# Nanobody replacements at the surface of a head-tail connector protein

The target was a head-tail connector protein from Secundilactobacillus kimchicus, or possibly one domain of it. The site comprised helical surfaces and an adjoining loop.

Target sequence: MSETSLDDLKVSLRIDGTNSDDMLTRFIETAESFIKNAINSTDDVSDFVAQDKVKPLFETAVIALASVYYEYRSAVSPYSANVVNLSVNAIIGQLRGLYDTYSERGGFCEKS

Starting nanobody (VHH): EVQLVESGGGLVQAGGSLRLSCVASGINIENHLMAWYRQPPGNERDWVATIAGGYTDYADSVKGRFTVSRDNAKNTLYLQMNSLEPEDTATYYCWDGNNNIWGQGTLVTVSS

Predicted complex (target, then binder):
């Protein structure tokens, strides 16, 4: 949920108070949309990212990307920047792999 | 293939206006952190404006005169430049921060 993600992002960035809440919420929303599209560009993956085994991984990627959006919001040299870094890319790769299994089976198997 | 193409530059008198366009092809920029930079003759590339979702921010030197916007249906980023001054003379570059991709630039010359 975006309120939980906002609190987590604020902790990650060491931001106190609510003055930045509108900006940080917009970064979270933008990052969520980017990652969902990166998982699959045509499918609605909302049910997938809400699955218990997927949600922590998805939220980790969202917080990581939103943190970089915050850092690059102004006046940062782009030559040393990589907004979608190796960690975010690795998580997206894991999400895509999980989604392939999820979509092929119409959900995750309940076996253990 | 994947590219950003700027247009709309030209010669304009001080006090005039221009609108720059950056058309993306091969990528969808809707959920990306996008920015405009400019490189004055003989100088380094300076940050001008950033847009990420509904968030926008501007360099102090252009605040109140320039407006960044995005038309997602056209996959196009805009920079509206008003009250242009000779110090705004530069090559203007569009940047996709999520992919670290630059356009080729469009030259803006502001004469006295």
């Amino acid at each position: 949920m975006s309120e939980t993600s906002l609190d987590d992002l604020k902790v990650s960035l060491r931001i106190d108070g609510t003055n930045s809440d509108d900006m940080l919420t917009r970064f979270i929303e933008t990052a969520e949309s980017f990652i969902k599209n990166a998982i699959n560009s045509t499918d609605d993956v909302s049910d997938f990212v809400a699955q218990d085994k997927v949600k922590p991984l998805f939220e980790t990627a969202v917080i990581a990307l939103a943190s970089v959006y915050y850092e690059y919001r102004s006046a940062v040299s782009p030559y040393s920047a990589n907004v979608v870094n190796l960690s975010v890319n690795a998580i997206i790769g894991q999400l895509r792999g999980l989604y392939d299994t999820y979509s092929e089976r119409g959900g995750f198997c309940e076996k253990s | 293939e994947v590219q950003l193409v700027e247009s709309g530059g030209g010669l304009v008198q001080a006090g005039g206006s221009l609108r720059l366009s950056c058309v993306a092809s091969g990528i969808n920029i809707e959920n990306h952190l996008m920015a405009w930079y400019r490189q004055p003759p003989g100088n380094e590339r300076d940050w001008v404006a950033t847009i990420a979702g509904g968030y926008t921010d501007y360099a102090d030197s252009v605040k109140g005169r320039f407006t960044v916007s995005r038309d997602n249906a056209k996959n196009t980023l805009y920079l509206q430049m008003n009250s242009l001054e000779p110090e705004d003379t530069a090559t203007y570059y569009c940047w996709d921060g999520n992919n670290n991709i630059w356009g080729q630039g469009t030259l803006v010359t502001v004469s006295s």

All structures and binding outcomes were computational estimates, and none was measured. Residues were numbered sequentially along each chain, not by an antibody scheme. Each step made replacements in the best binder so far, the incumbent, and was compared with it.

## CDR1 and its neighbours

In this binder, N31→F was predicted to boost binding. N31 had rested against target S33 and F34, with a backbone hydrogen bond to target Y69. The phenylalanine lost that bond but kept both contacts and reached target N37, suggesting that a larger nonpolar surface suited this patch. The variant became the incumbent.

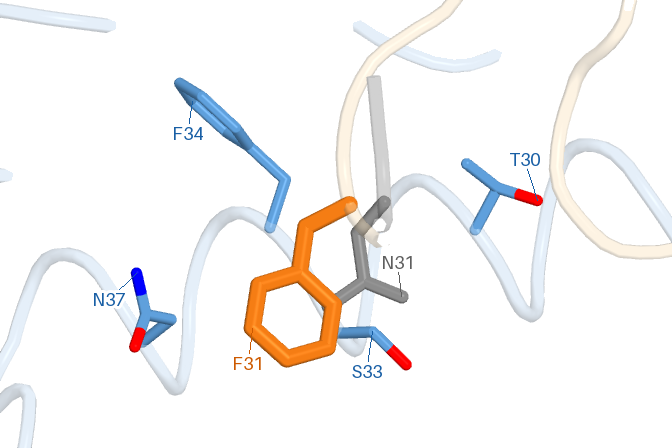
N31→F beside target T30, S33, F34 and N37, with the old side chain gray, the new one orange and target residues blue. The close-ups each come from a single predicted structure, whose polar contacts are dashed; the text follows the consensus of the predictions, so the two can differ.

Versus the incumbent, F31→R + L33→P + G97→D was predicted to bind far worse. The step removed the ring beside target F34 and the leucine against target Y69, and added a charge near target A81 and N85. No reliable complex was modelled, and the three effects could not be separated.

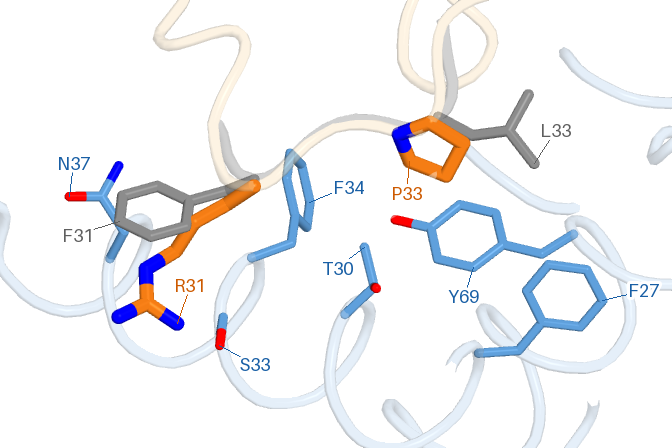
F31→R and L33→P overlaid on the incumbent's pose, near target F27, S33, F34 and Y69.

The combination L33→V + G53→Y + Y55→K greatly reduced predicted affinity. Binder L33 had touched target Y69, G53 had grazed T30, and Y55 had covered M23, R26 and F27. The variant's placement was uncertain, although lost nonpolar packing was a plausible cause.

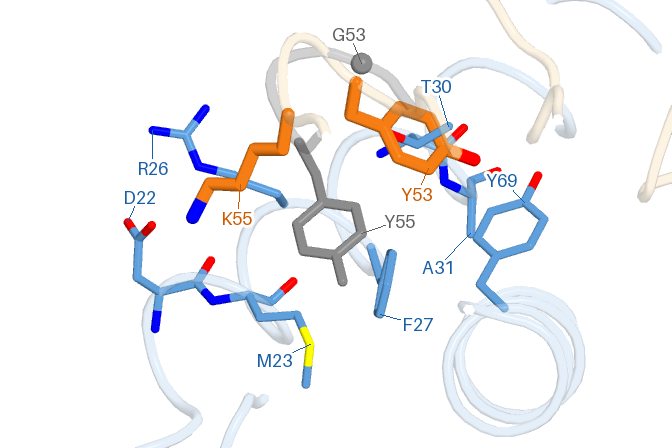
Y55→K and G53→Y overlaid on the incumbent's pose, near target M23, R26, F27 and T30.

## CDR2

Should the binder carry G53→K alone, its affinity was expected to hold about steady. Where glycine had scarcely reached target T30, lysine packed against it and added hydrogen bonds to T30 and S33. Binder Y37, W47 and T50, however, lost their bonds to the target loop's backbone, perhaps cancelling the gain. The incumbent was retained.

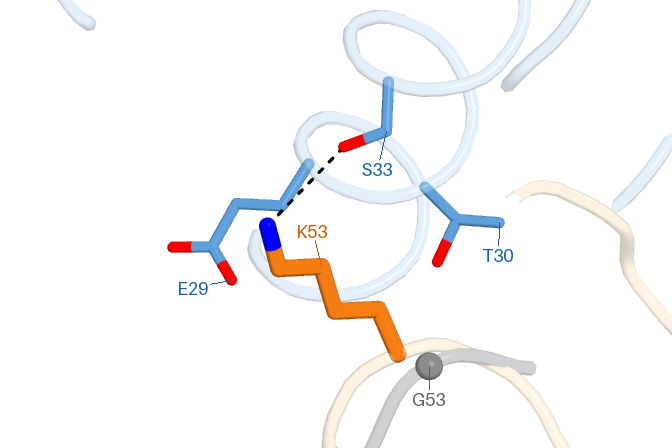
G53→K beside target E29, T30 and S33.

In essence, T50→I pushed predicted binding downward. The threonine had hydrogen-bonded to the backbone of target R73, which an isoleucine side chain cannot do. That loss may have explained the result, but no dependable pose was available to confirm it.

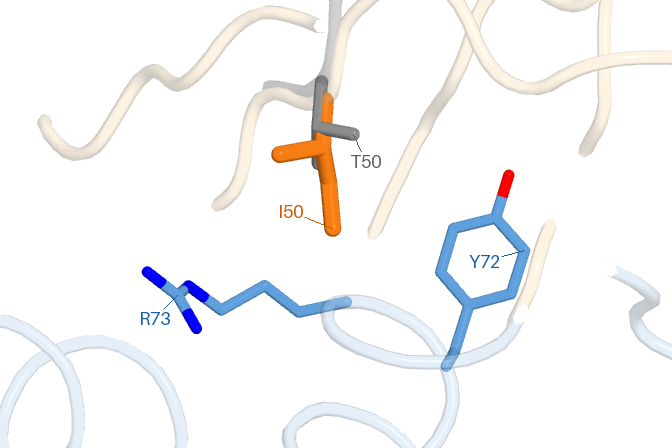
T50→I beside target Y72 and R73.

In this binder, Y55→K alone sharply reduced predicted binding and left the binding mode unresolved. Lysine probably could not cover target M23, R26 and F27 as the ring had, and it brought a positive charge near R26. This replacement could by itself have accounted for the earlier triple's outcome.

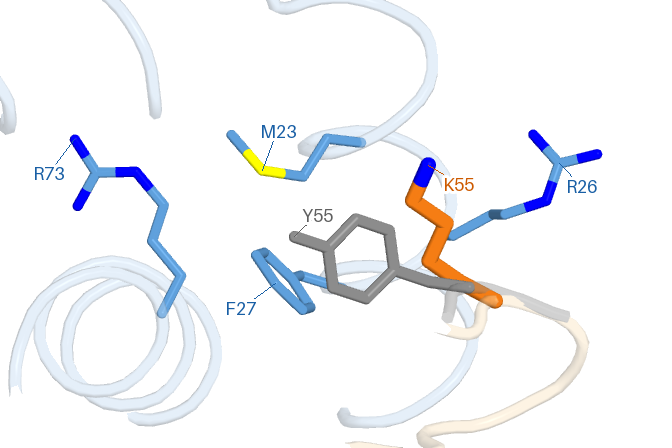
Y55→K beside target M23, R26, F27 and R73.

## CDR3 and CDR1 around the central helix

Versus the incumbent, N100→W was predicted to bind worse. The asparagine had touched target P78 and hydrogen-bonded to N82. Tryptophan gave no trustworthy pose, and may have been too bulky for this small polar contact.

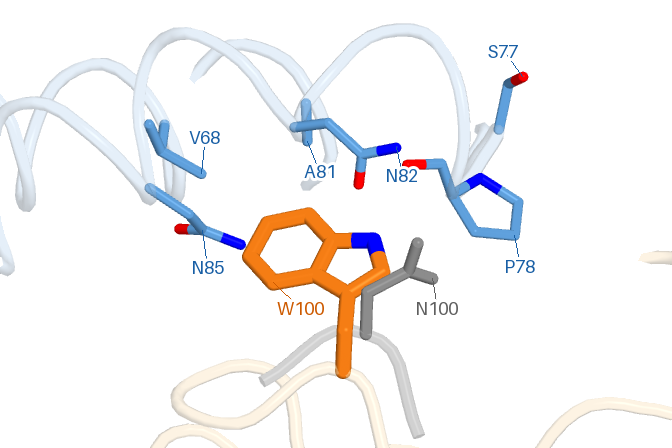
N100→W beside target P78, A81, N82 and N85.

The L33→T replacement greatly lowered computed affinity. The leucine had lain against the ring of target Y69, and a shorter, more polar side chain presumably filled that space poorly. The variant could not be positioned with confidence.

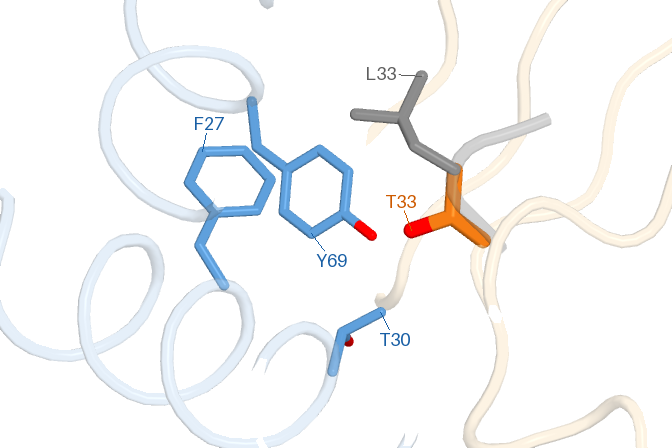
L33→T beside target F27, T30 and Y69.

With N98→T, the binder's affinity was expected to fall. N98 had packed against target F34 and Y69 and hydrogen-bonded to Y69 and, through its own backbone, to N85. Threonine kept the F34 contact and the Y69 bond and reached L65, but gave up the Y69 packing and the N85 bond. Asparagine apparently bridged these residues better.

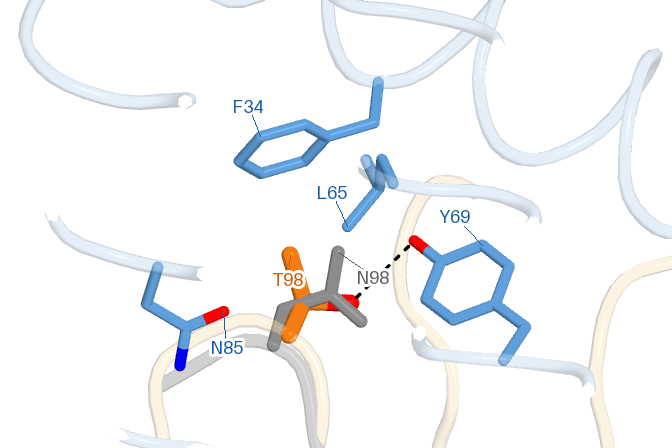
N98→T beside target F34, L65, Y69 and N85.

Together, L33→V + N98→F + N100→L pushed predicted binding downward. Binder V33 still touched target Y69, and F98 added L65 to its packing partners, but the hydrogen bonds from position 98 to Y69 and from position 100 to N82 disappeared. The pose shifted, and binder Y37 and W47 lost their bonds to the target loop. Extra nonpolar surface seemed not to repay these losses.

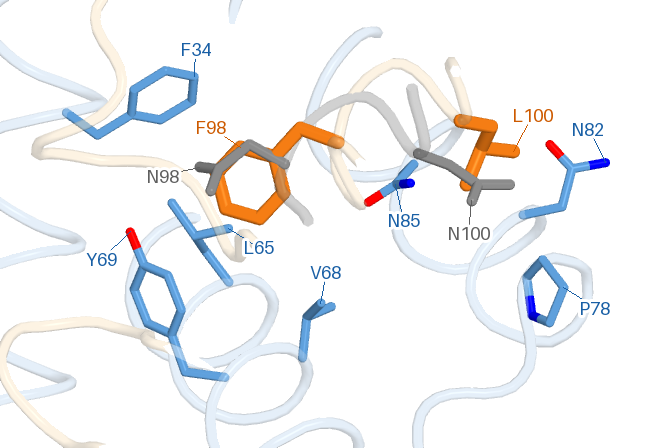
N98→F and N100→L beside target F34, L65, Y69, N82 and N85.

## CDR3 at the tyrosine-lined patch

In this binder, G97→L strongly boosted predicted binding. Glycine had made only glancing contact with target A81 and N85. Leucine packed against V68, Y69 and Y72, and its backbone hydrogen-bonded to N85, so it appeared to fill a vacant hydrophobic recess. Binder F31 also regained the backbone bond to target Y69, L33 reached R73, and R45 bonded to Y79. This variant became the incumbent.

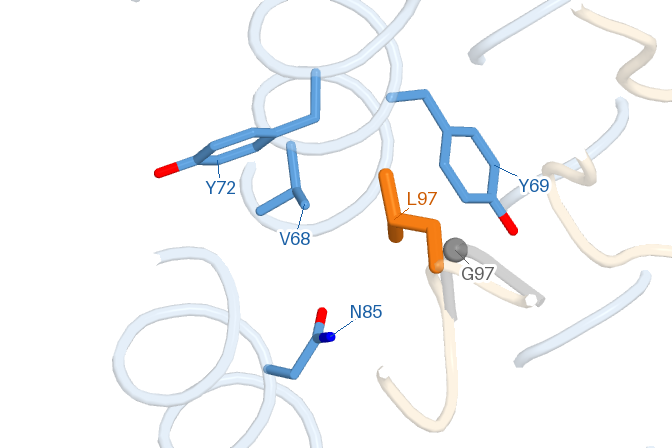
G97→L beside target V68, Y69, Y72 and N85.

Versus the new incumbent, L97→F was predicted to bind far worse. The ring kept all of leucine's partners and added target A81, yet the contacts just gained by binder F31, L33 and R45 vanished. The local contacts did not explain the drop, though a larger, rigid side chain may have disturbed the surrounding fit.

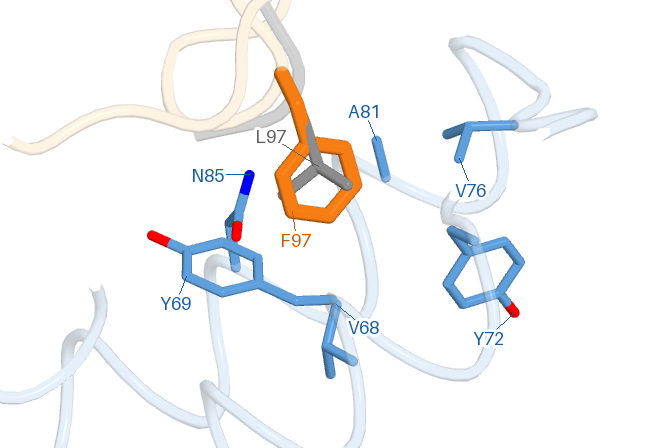
L97→F beside target V68, Y69, Y72, A81 and N85.

The combination L33→F + T50→E + L97→T greatly reduced predicted affinity. Binder F33 lay against target F27, Y69 and Y72, and E50 exchanged the bond to the R73 backbone for a salt bridge with R73 and a hydrogen bond to Y72. However, T97 no longer reached V68 or Y69, and binder F31 lost F34. Poorer filling of the recess was one possible cause, but no replacement was isolated.

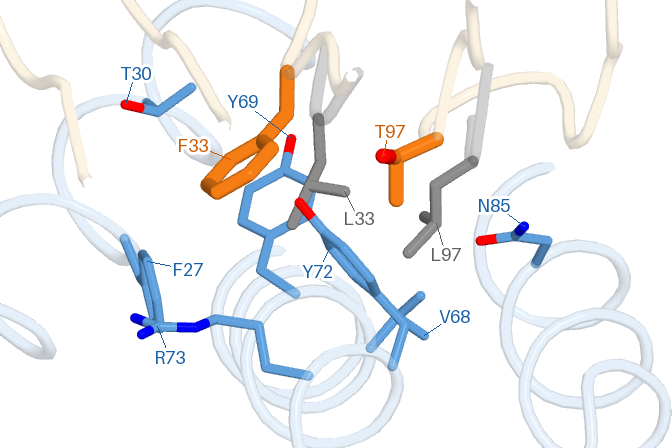
L97→T and L33→F beside target F27, V68, Y69, Y72 and R73.

Should the binder carry Y55→D + W95→F + L97→F, its affinity was expected to fall steeply. The step removed the ring over target M23 and F27, shrank the one against Y72 and P78, and repeated a replacement that had been unfavourable alone. No credible pose emerged to separate these effects.

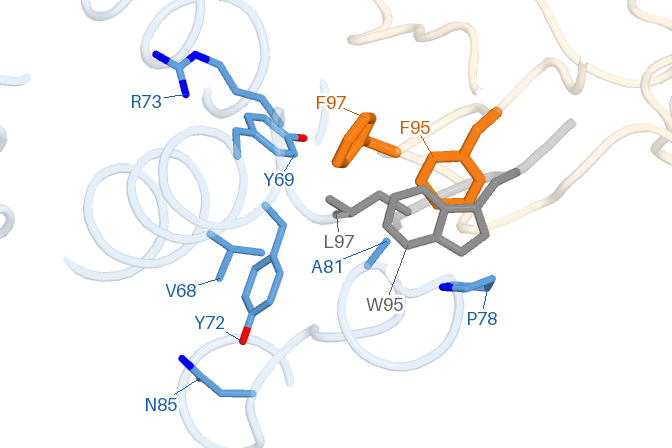
L97→F and W95→F beside target V68, Y69, Y72 and P78.

Overall, F31→N + L97→G + N98→F pushed predicted binding far downward. It reversed both accepted replacements and removed the amide that had hydrogen-bonded to target Y69. The complex was too uncertain to inspect, but emptying the recess again probably contributed.

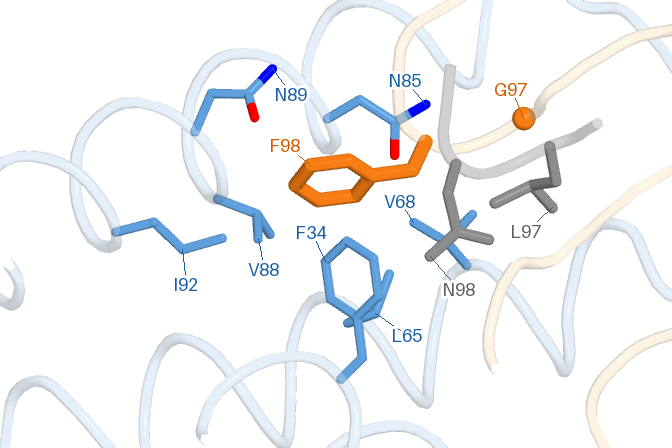
N98→F and L97→G beside target F34, L65, V68 and N85.

## CDR2 around target F27

In this binder, A52→I + Y55→W + T56→I was predicted to boost binding. A52 had touched only target F27, whereas isoleucine also reached T30, Y69 and R73. Binder W55 kept the tyrosine's partners, M23, R26, F27 and R73, with a broader ring, and position 56 made no consistent contact before or after. Fuller packing around F27 was a likely explanation, although no single replacement could be credited. All three passed into the incumbent.

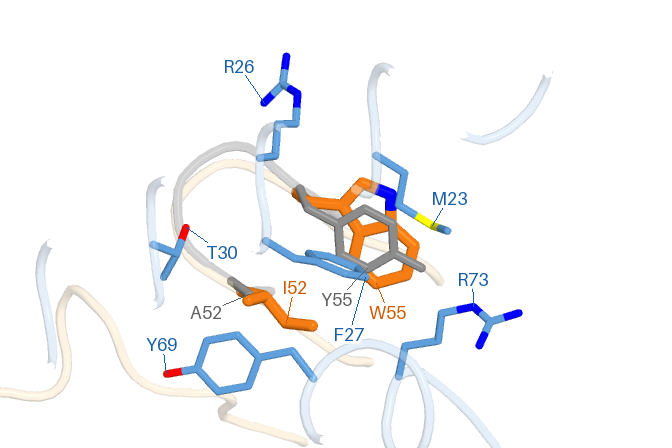
Y55→W and A52→I beside target M23, R26, F27, T30, Y69 and R73.

Versus that incumbent, I52→Y + W55→S + N100→L was predicted to bind far worse, and it had no well-defined pose. Tyrosine may have crowded the space between target F27 and Y69, serine could offer little cover to M23 and F27, and leucine's side chain could not hydrogen-bond to N82.

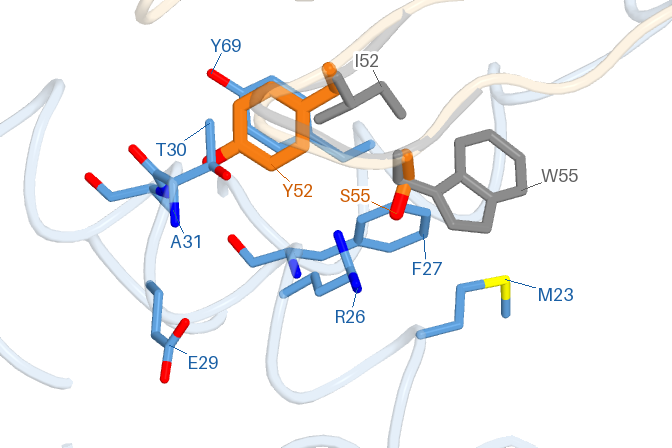
I52→Y and W55→S overlaid on the incumbent's pose, near target M23, R26, F27, T30 and Y69.

## The whole interface

The best design carried N31→F + A52→I + Y55→W + T56→I + G97→L. It had a confidently modelled interface and was predicted to bind far better than the starting nanobody.

Final sequence: EVQLVESGGGLVQAGGSLRLSCVASGINIEFHLMAWYRQPPGNERDWVATIIGGWIDYADSVKGRFTVSRDNAKNTLYLQMNSLEPEDTATYYCWDLNNNIWGQGTLVTVSS

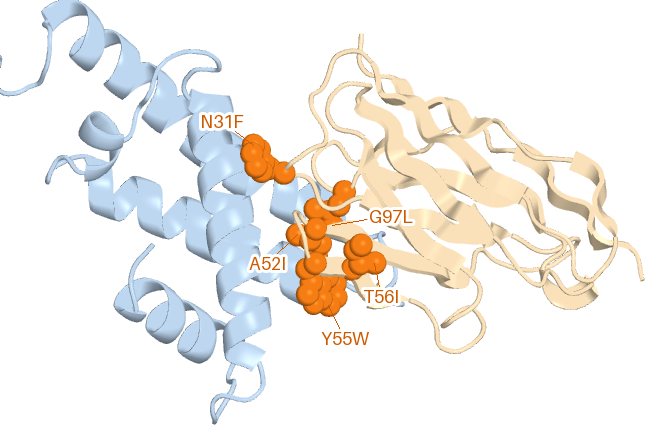
The final complex, with the target pale blue, the binder pale orange and side chains that differ from the start as orange spheres.

The predictions favoured nonpolar side chains sized to the target's aromatic surface. These were leucine at binder position 97 against target V68 and Y72, leucine at 33 against Y69, phenylalanine at 31 beside F34, and, as tested together, isoleucine at 52 and tryptophan at 55 around F27. Binder W47, W95 and W102 covered the target loop, though their individual contributions were not tested.

The predictions also favoured keeping small hydrogen-bonding side chains: binder T50 for the target R73 backbone, N98 for Y69 and N100 for N82. They argued against glycine or phenylalanine at 97, threonine at 33 or 98, lysine at 55, and trading the polar side chains at 50 and 100 for larger nonpolar ones. Added contacts brought no predicted benefit when they came at the expense of the surrounding fit.